The starting design was a 113-residue nanobody directed against a YdcF family protein from Geodermatophilaceae. The structures are predictions, and every effect on binding is a computed judgment drawn from how a model rated the interface, not a measurement.

Target sequence: MPSRGEGGAAPRVRPRWAVLRRRRTWVAAAAGGAVLVTGAALHYLVFPSSDPGLPADAVVVLAGDPEVRLPVALQLAGAGPGLLVVSAADGEVNAPARALCEAPPRDVVVLCFEPEAPQSTRTEAQAIGELVEERGWTHVTVVTSTFHMARADLLVGRCTDAEVAVVEARPRLSGVQWARQVAAEVGGLGGALFSDPC

Starting nanobody: QVQLQESGGGLVQPGGSLRLSCAASGTGSSLFFAGWYRQAPGKERELVASIYGGGYIDYAESVEGRFTISRDNVKNTLYLQMNSLKPEDTAMYYCRDYNTDSWGQGTQVTVSS

Computed backbone of the complex, before any changes:
């Protein structure tokens, strides 16, 4: 007669499908997170809304990317208040901005300031706030590179009660250069969100 | 370092024309932000025309409509086309590169009958 197999062991192997389903859930969550982060970066840092820029009591250009920023700022100042405020921050990259202080166009008044050391967007924002209070301005337009607009808006807005408009100067960057600038600005925004007010 | 060499100056009768050139040499030269200045005898050096990249151009009121500033991107050369020249345009003309804060040696323009 056939023996009774001791069928006491009932191996149930479910972990492979359960592990694969959990991996698919984590992959889907990571993909969803990457889409949201990429979408936020595209919306705020790569393709931000630019303000009209006028009317304004003054147009301010932040230091950096002078080949991109200065033409935009000059055109706005000339079309509007006839006053351009220039950050004369140190460094060879900013030399064209400092030279504009010495050789201003005829139809635009150029007012230059040096941010306090160590020079940063925060110290530029502080200097702008002091100028706004001293001059009694109520509307200020800030010109900066596309990727920097969000942080400039935040930092300058902390230092003044004046209405701040931010106008884009769009650089010609490669995809890798864009990624680097976005990463730097995410870090800067993170730091700025948890730092002191002006 | 950028070195700037002006050329094209000379003697011309009133109503005549000259074209000044400023050739930039050396590493990193661009003349993207640049201008022409002039200094008449006994006067201060004054701005004549500037180019601020992206097509923003400014002229002194005394030369607007008669002078044209331009840049050749291939040759890294700044130009000043001077038309309808007047005796009061007589001066030493200088090129300035704003990027490097460099000046040329100057070229003499003399407008005399």
């Amino acid at each position: 007669m056939p023996s009774r197999g001791e069928g006491g062991a009932a191996p149930r192997v479910r972990p492979r499908w359960a592990v694969l389903r959990r991996r698919r859930t984590w992959v889907a969550a990571a993909a969803g997170g990457a889409v949201l982060v990429t979408g936020a970066a595209l919306h705020y840092l790569v393709f931000p809304s630019s303000d009209p820029g006028l009317p304004a009591d003054a147009v301010v250009v932040l230091a950096g990317d002078p080949e991109v920023r200065l033409p935009v700022a000059l055109q706005l100042a000339g079309a509007g208040p006839g006053l351009l405020v220039v950050s004369a921050a140190d460094g060879e990259v900013n030399a064209p901005a400092r030279a504009l202080c010495e050789a201003p166009p005829r139809d635009v008044v150029v007012l230059c300031f040096e941010p306090e050391a160590p020079q940063s967007t925060r110290t530029e924002a502080q200097a702008i706030g002091e100028l706004v209070e001293e001059r009694g301005w109520t509307h200020v337009t800030v010109v900066t590179s596309t990727f920097h607009m969000a942080r400039a808006d935040l930092l300058v807005g902390r230092c003044t009660d004046a209405e701040v408009a931010v106008v884009e100067a769009r650089p010609r960057l490669s995809g890798v250069q864009w990624a680097r600038q976005v990463a730097a600005e995410v870090g800067g925004l993170g730091g700025a969100l948890f730092s002191d007010p002006c | 370092q950028v070195q700037l060499q002006e050329s094209g100056g000379g003697l011309v009768q009133p109503g005549g024309s000259l074209r000044l050139s400023c050739a930039a040499s050396g590493t990193g030269s661009s003349l993207f932000f640049a201008g022409w200045y002039r200094q008449a005898p006994g006067k201060e050096r004054e701005l004549v025309a500037s180019i601020y990249g992206g097509g923003y151009i400014d002229y002194a009121e005394s030369v607007e409509g008669r002078f044209t500033i331009s840049r050749d991107n291939v040759k890294n050369t700044l130009y000043l086309q001077m038309n309808s020249l007047k005796p009061e345009d007589t001066a030493m003309y200088y090129c300035r590169d704003y990027n490097t804060d460099s000046w040329g040696q100057g070229t003499q323009v003399t407008v005399s009958s």

Residues are numbered sequentially along each chain, not by an antibody scheme. The nanobody sat across two helical stretches of the target, around P66 to L74 and A95 to L100, and a loop running from A103 to V108. Its CDR1 residues F32 and F33 rested on the helices, while Y52, Y56, D58 and Y59 of CDR2 lined the loop and nearby L74. In CDR3, Y98 lay against target A99, and R96 formed a salt bridge with target E102. Framework residue E64 made another with target R106.

Each trial mutated the nanobody and was compared with the parent sequence, meaning the best design up to that point.

## Trial 1: F33→Y/D58→Q

F33 packed against target P66, E67, L70 and P96. D58 touched target P105 and hydrogen-bonded to the backbone of R106, close to the like charge of D107. By the model, the double mutant was less likely to bind, and it could not be placed reliably on the target. The added hydroxyl or the longer side chain at 58 may have fitted poorly, but the trial could not separate them.

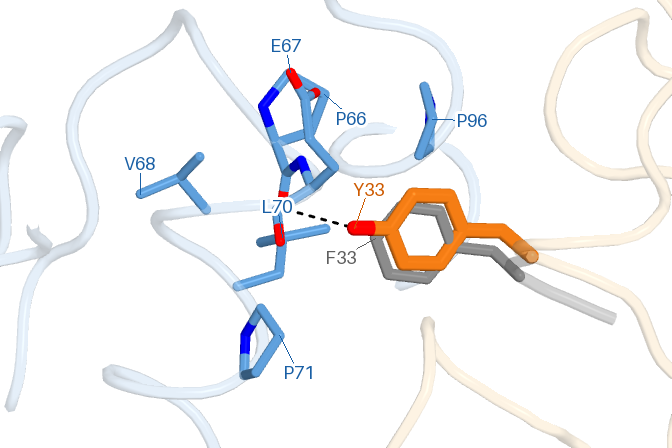
F33→Y with target P66, E67, L70 and P96, the old side chain in gray, the new one in orange and target residues in blue. The close-ups each come from a single predicted structure, whose polar contacts are dashed; some don't hold up in repeat predictions, and the text doesn't count them.

## Trial 2: R96→F

R96 in CDR3 supplied the positive partner for target E102. Replacing it with phenylalanine lowered the predicted likelihood of binding and left the pose uncertain. A phenyl ring cannot pair with a carboxylate, although the mutation might equally have disturbed the base of CDR3.

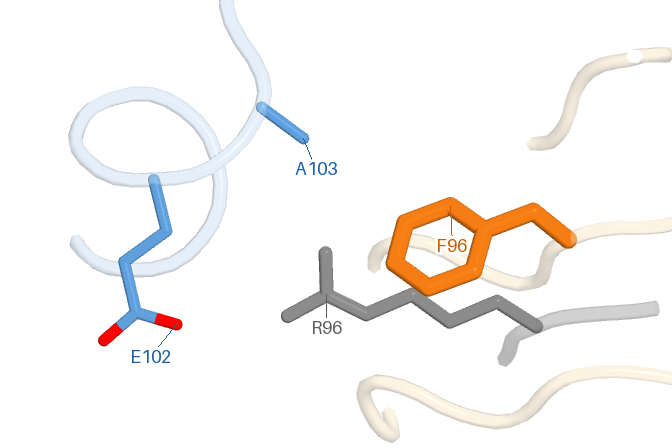
R96→F near target E102 and A103.

## Trial 3: F32→P/Y56→R

F32 leaned on target E67. Y56 covered target L74, Q75 and P105 and hydrogen-bonded to D107. The model judged this variant far less likely to bind and found no dependable pose. Proline restricts the backbone, and arginine puts a flexible, charged chain where a ring had been, so either mutation could have done the damage.

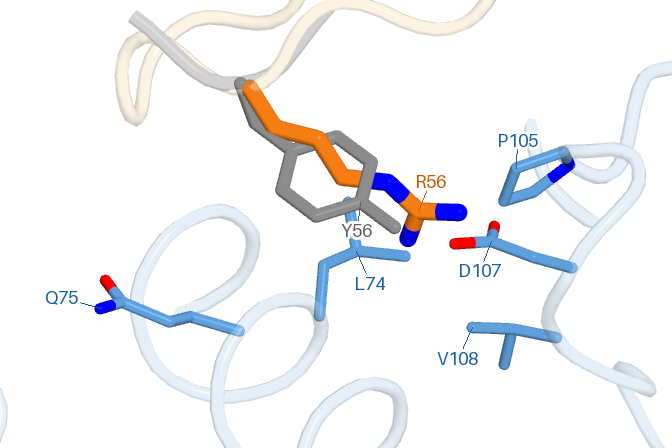
Y56→R, laid onto the parent's pose, with target L74, Q75, P105 and D107.

## Trial 4: F32→R

Here F32, the ring against target E67, was mutated alone. Binding became less likely in the model, with no well-defined complex. Arginine could in principle have paired with the glutamate, but a complementary charge was evidently not enough. The position probably benefited more from a broad nonpolar surface.

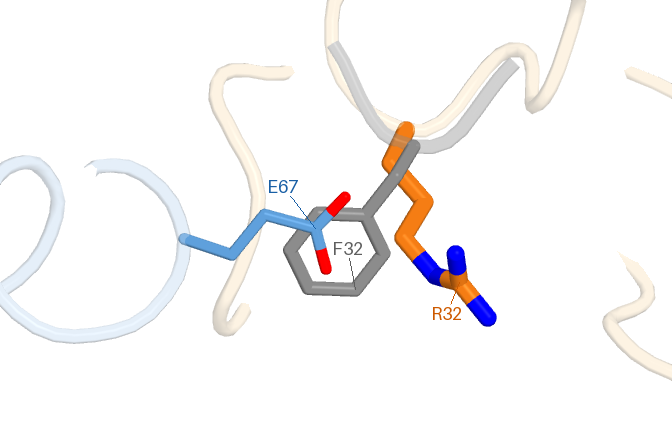
F32→R beside target E67.

## Trial 5: Y52→F

Y52 in CDR2 packed against target L74, L100 and P105 and hydrogen-bonded to the backbone of A103. Without its hydroxyl, the nanobody was about as likely to bind as before, by the model. F52 kept the two leucines but lost P105 and the hydrogen bond, which suggested that nonpolar packing was the main contribution of this position. The parent sequence was retained.

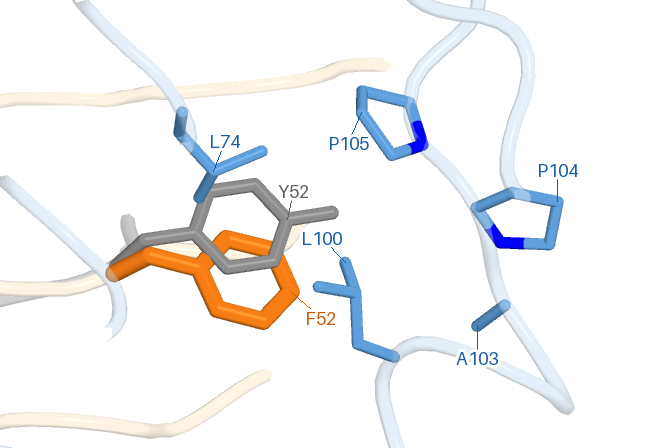
Y52→F among target L74, L100, A103 and P105.

## Trial 6: G54→Y/D58→A

G54 only grazed target P71, whereas D58 lay on target P105 and bonded to the backbone of R106. The pair was predicted to be less likely to bind, and its placement was unresolved. Alanine has no side-chain group for that hydrogen bond, and tyrosine may have crowded the CDR2 turn. Neither explanation was tested separately.

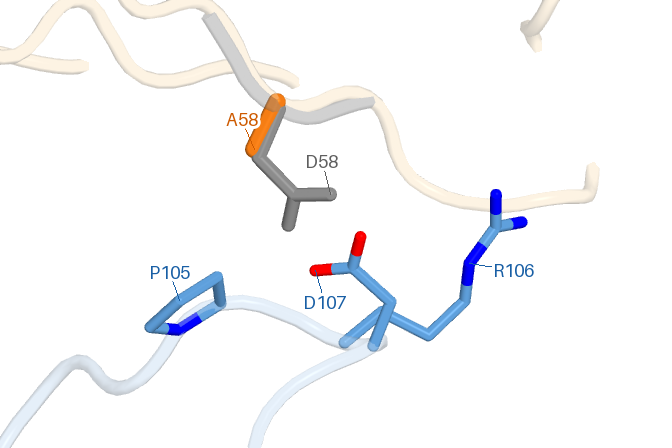
D58→A, laid onto the parent's pose, with target P105, R106 and D107.

## Trial 7: N99→V

N99 in CDR3 made only glancing contact with target A95 and P96. With valine there, the model rated the nanobody more likely to bind, and the variant became the parent sequence.

V99 packed against P96. Alanine and proline side chains offer an amide no hydrogen-bonding partner, so a small hydrocarbon probably suited this patch better. Elsewhere, F33 lost target P66, and the salt bridges from E64 to target R106 and from R96 to target E102 disappeared. Those ion pairs therefore seemed dispensable, and the loss of a salt bridge may not have been the whole story in trial 2.

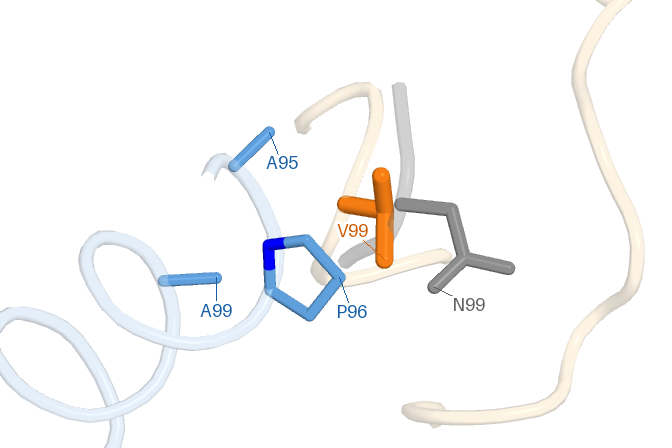
N99→V with target A95, P96 and A99.

## Trial 8: Y56→Q

Y56 still spanned target L74, Q75 and P105 while bonding to D107. Glutamine made binding far less likely by the model's estimate, and no trustworthy pose emerged. An amide can donate a hydrogen bond, so that ability alone appeared insufficient. The flat, rigid ring was probably important for both packing and aiming the donor.

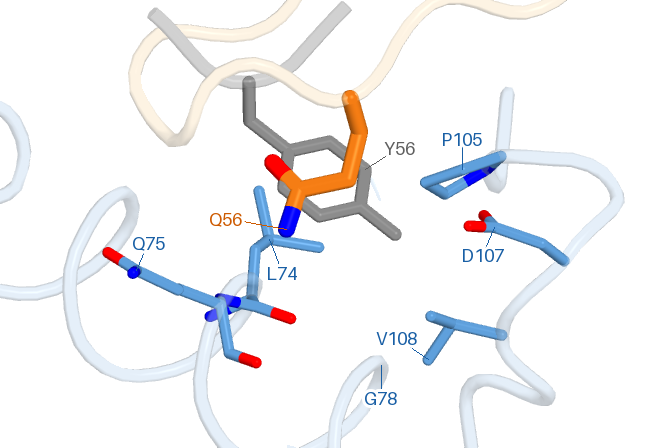
Y56→Q with target L74, Q75, P105 and D107.

## Trial 9: F33→Y/Y52→I

In the parent sequence, F33 touched target L70 and P96. Y52 lay against target L74, L100 and P105 and bonded to the backbone of A103. Together the mutations raised the modelled likelihood of binding, and both were carried forward.

The interface rearranged. I52 packed on L74, while Y33 moved onto target A99, L100 and A103 and took over the hydrogen bond to the A103 backbone. F32 picked up L70 and P96, and S30 gained a hydrogen bond to target E67. In exchange, Y56 lost Q75 and D58 lost P105.

A plausible reading was that the smaller residue at 52 vacated space that Y33 could fill. This would also fit trial 1, where Y33 had to coexist with Y52, although the other mutations differed too. The credit belonged to the pair.

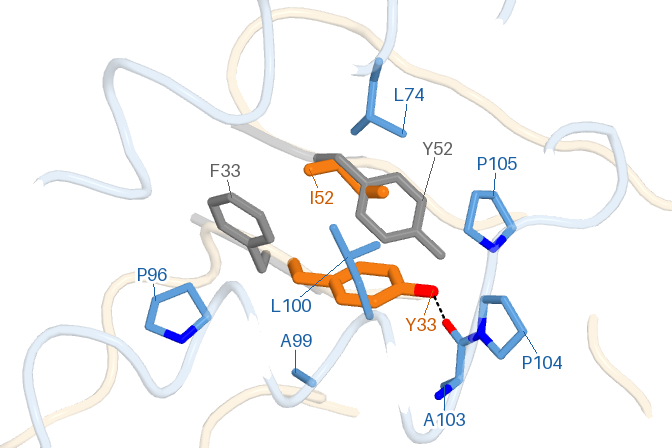
F33→Y/Y52→I with target L74, P96, A99, L100 and A103.

## Trial 10: Y56→H/D58→N

Y56 now packed on target L74 and P105 and bonded to D107. D58 engaged target R106 through packing, a salt bridge and a hydrogen bond to its backbone. The double mutant was more likely to bind, according to the model, and became the new parent sequence.

H56 kept the L74 contact and the bond to D107, consistent with the need for a ring that can donate a hydrogen bond. N58 gave up the salt bridge but preserved the backbone bond and added one to D107. Asparagine has nearly the shape of aspartate, yet offers a neighboring acid a donor instead of a repelling charge. That may have helped, though neither mutation was isolated.

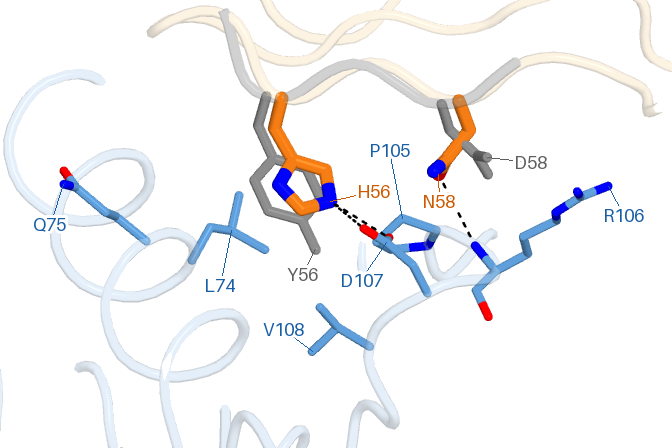
Y56→H/D58→N with target L74, P105, R106 and D107.

## Trial 11: G55→D/V99→I

G55 in CDR2 had no persistent contact with the target, and V99 sat against target A95 and P96. The predicted chance of binding fell sharply, and the model could not settle on a pose. Either the loss of glycine's flexibility or the extra bulk at 99 might have been responsible.

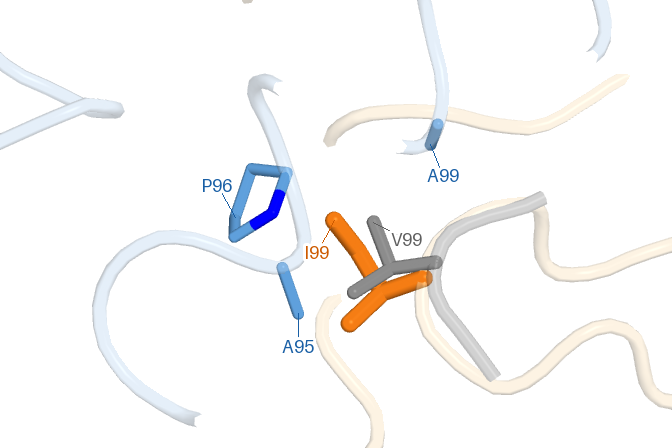
V99→I, laid onto the parent's pose, with target A95, P96 and A99.

## Trial 12: G54→D/V99→I

This trial combined the same mutation of V99, on target A95 and P96, with one at G54, which brushed target P71. The result was far less likely to bind, by the model. D54 found no lasting contact, I99 only skimmed P96, and Y33 lost its packing on target A103. The nanobody seemed to have shifted into a poorer fit.

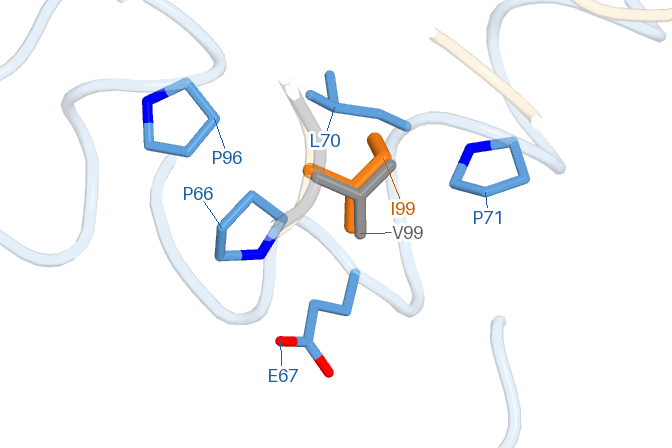
V99→I, with the parent laid onto the new pose, near target P66, E67, L70, P71 and P96.

## Trial 13: G55→D

G55, which made no steady contact with the target, was next mutated alone. The model found binding far less likely and gave no reliable placement. Lost contacts could not explain this. Glycine may have allowed a backbone shape needed by the CDR2 turn, or the added negative charge may have been unfavorable. This mutation was enough to account for a loss as large as that in trial 11.

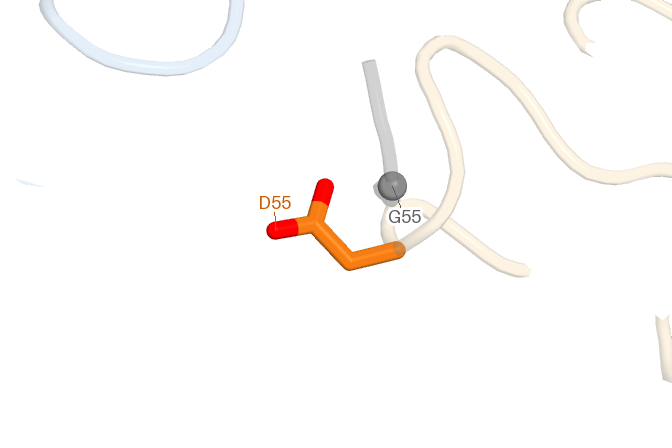
G55→D, with no target residue close enough to be drawn.

## Trial 14: G54→D/G55→D

Both glycines were replaced, G54 at the edge of target P71 and G55 clear of the surface. This variant was also far less likely to bind in the model, and its pose was undetermined. Since D55 alone had caused a large decline, the result said little about D54.

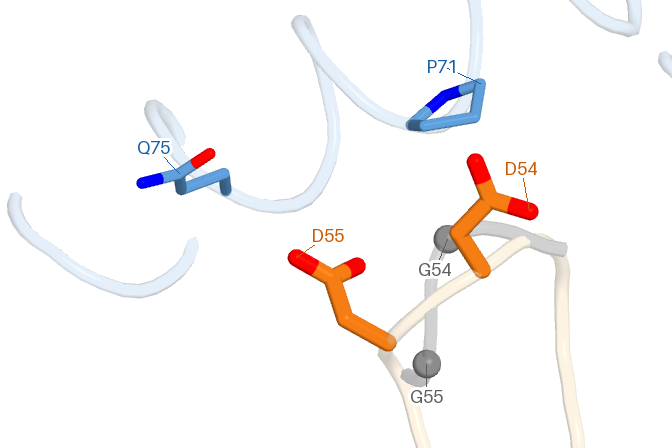
G54→D/G55→D, laid onto the parent's pose, near target P71 and Q75.

## Trial 15: V99→I

V99, resting on target A95 and P96, was lengthened by one carbon with no accompanying mutation. By the model, the nanobody became less likely to bind. I99 touched the same residues, so the contacts did not reveal why. The patch perhaps had room for valine and little more.

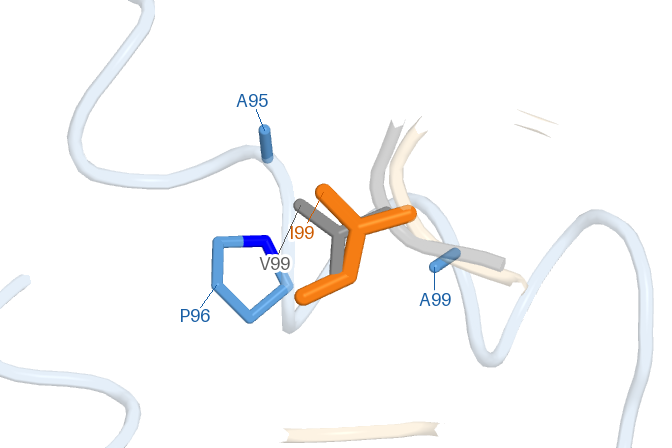
V99→I with target A95, P96 and A99.

## Trial 16: G54→D/Y59→R

G54 lay at the margin of target P71, and Y59 used its backbone to hydrogen-bond to target R106. The predicted likelihood of binding was essentially unchanged, and the parent sequence stood. R59 kept the bond, as expected for a main-chain interaction, and D54 made no steady contact. Position 54 thus seemed more tolerant than 55, although R59 could have offset a cost.

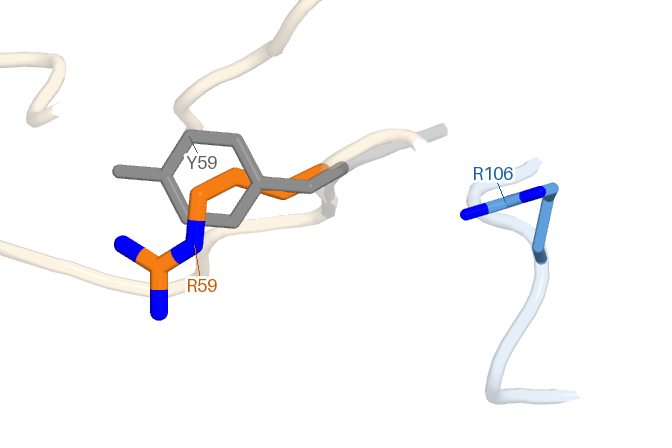
Y59→R beside target R106.

## Trial 17: V99→I/D101→N

V99 packed on target A95 and P96, while D101 in CDR3 had no consistent target contact. The model rated the combination far less likely to bind. I99 kept both neighbors and N101 stayed out of contact, leaving the decline unexplained at the interface. Because it exceeded that of V99→I alone, D101 may have helped to shape CDR3.

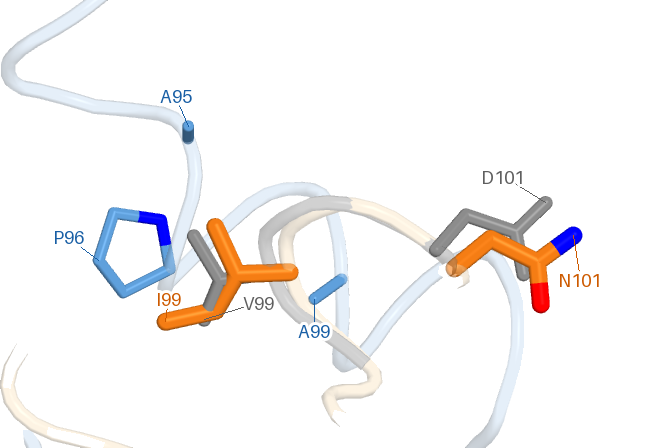
V99→I/D101→N near target A95, P96 and A99.

## The resulting design

The best design was the one from trial 10, carrying F33→Y/Y52→I/Y56→H/D58→N/N99→V. By the model, it was far more likely to bind than the starting nanobody, and its interface was predicted with confidence.

Final nanobody: QVQLQESGGGLVQPGGSLRLSCAASGTGSSLFYAGWYRQAPGKERELVASIIGGGHINYAESVEGRFTISRDNVKNTLYLQMNSLKPEDTAMYYCRDYVTDSWGQGTQVTVSS

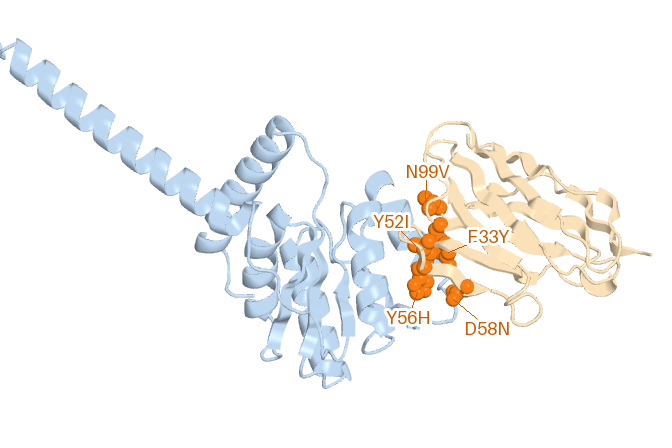
The final complex, with the target in pale blue, the nanobody in pale orange and the mutated side chains as orange spheres.

## What the predictions favored

On the target's helices, the predictions favored closely fitted nonpolar side chains. In the final nanobody, the ring of F32 covered target E67, L70, P71 and P96, with S30 bonding to E67, and the compact V99 sat on target A95 and P96. Y33 lay over target A99 and L100 and bonded to the A103 backbone, paired with the smaller I52 on target L74 and P105. Y98 also packed on A103.

Along the target's loop, they favored hydrogen bonds over salt bridges. Position 56 suited a ring that could rest on L74 and donate to D107, and position 58 a short amide reaching both D107 and the R106 backbone. Position 59 contributed through its main chain.

The mutations to avoid, on these predictions, were arginine at 32, glutamine at 56, aspartate at 55, phenylalanine at 96 and isoleucine in place of valine at 99. G55, and possibly D101, were worth preserving even though neither held a steady contact with the target.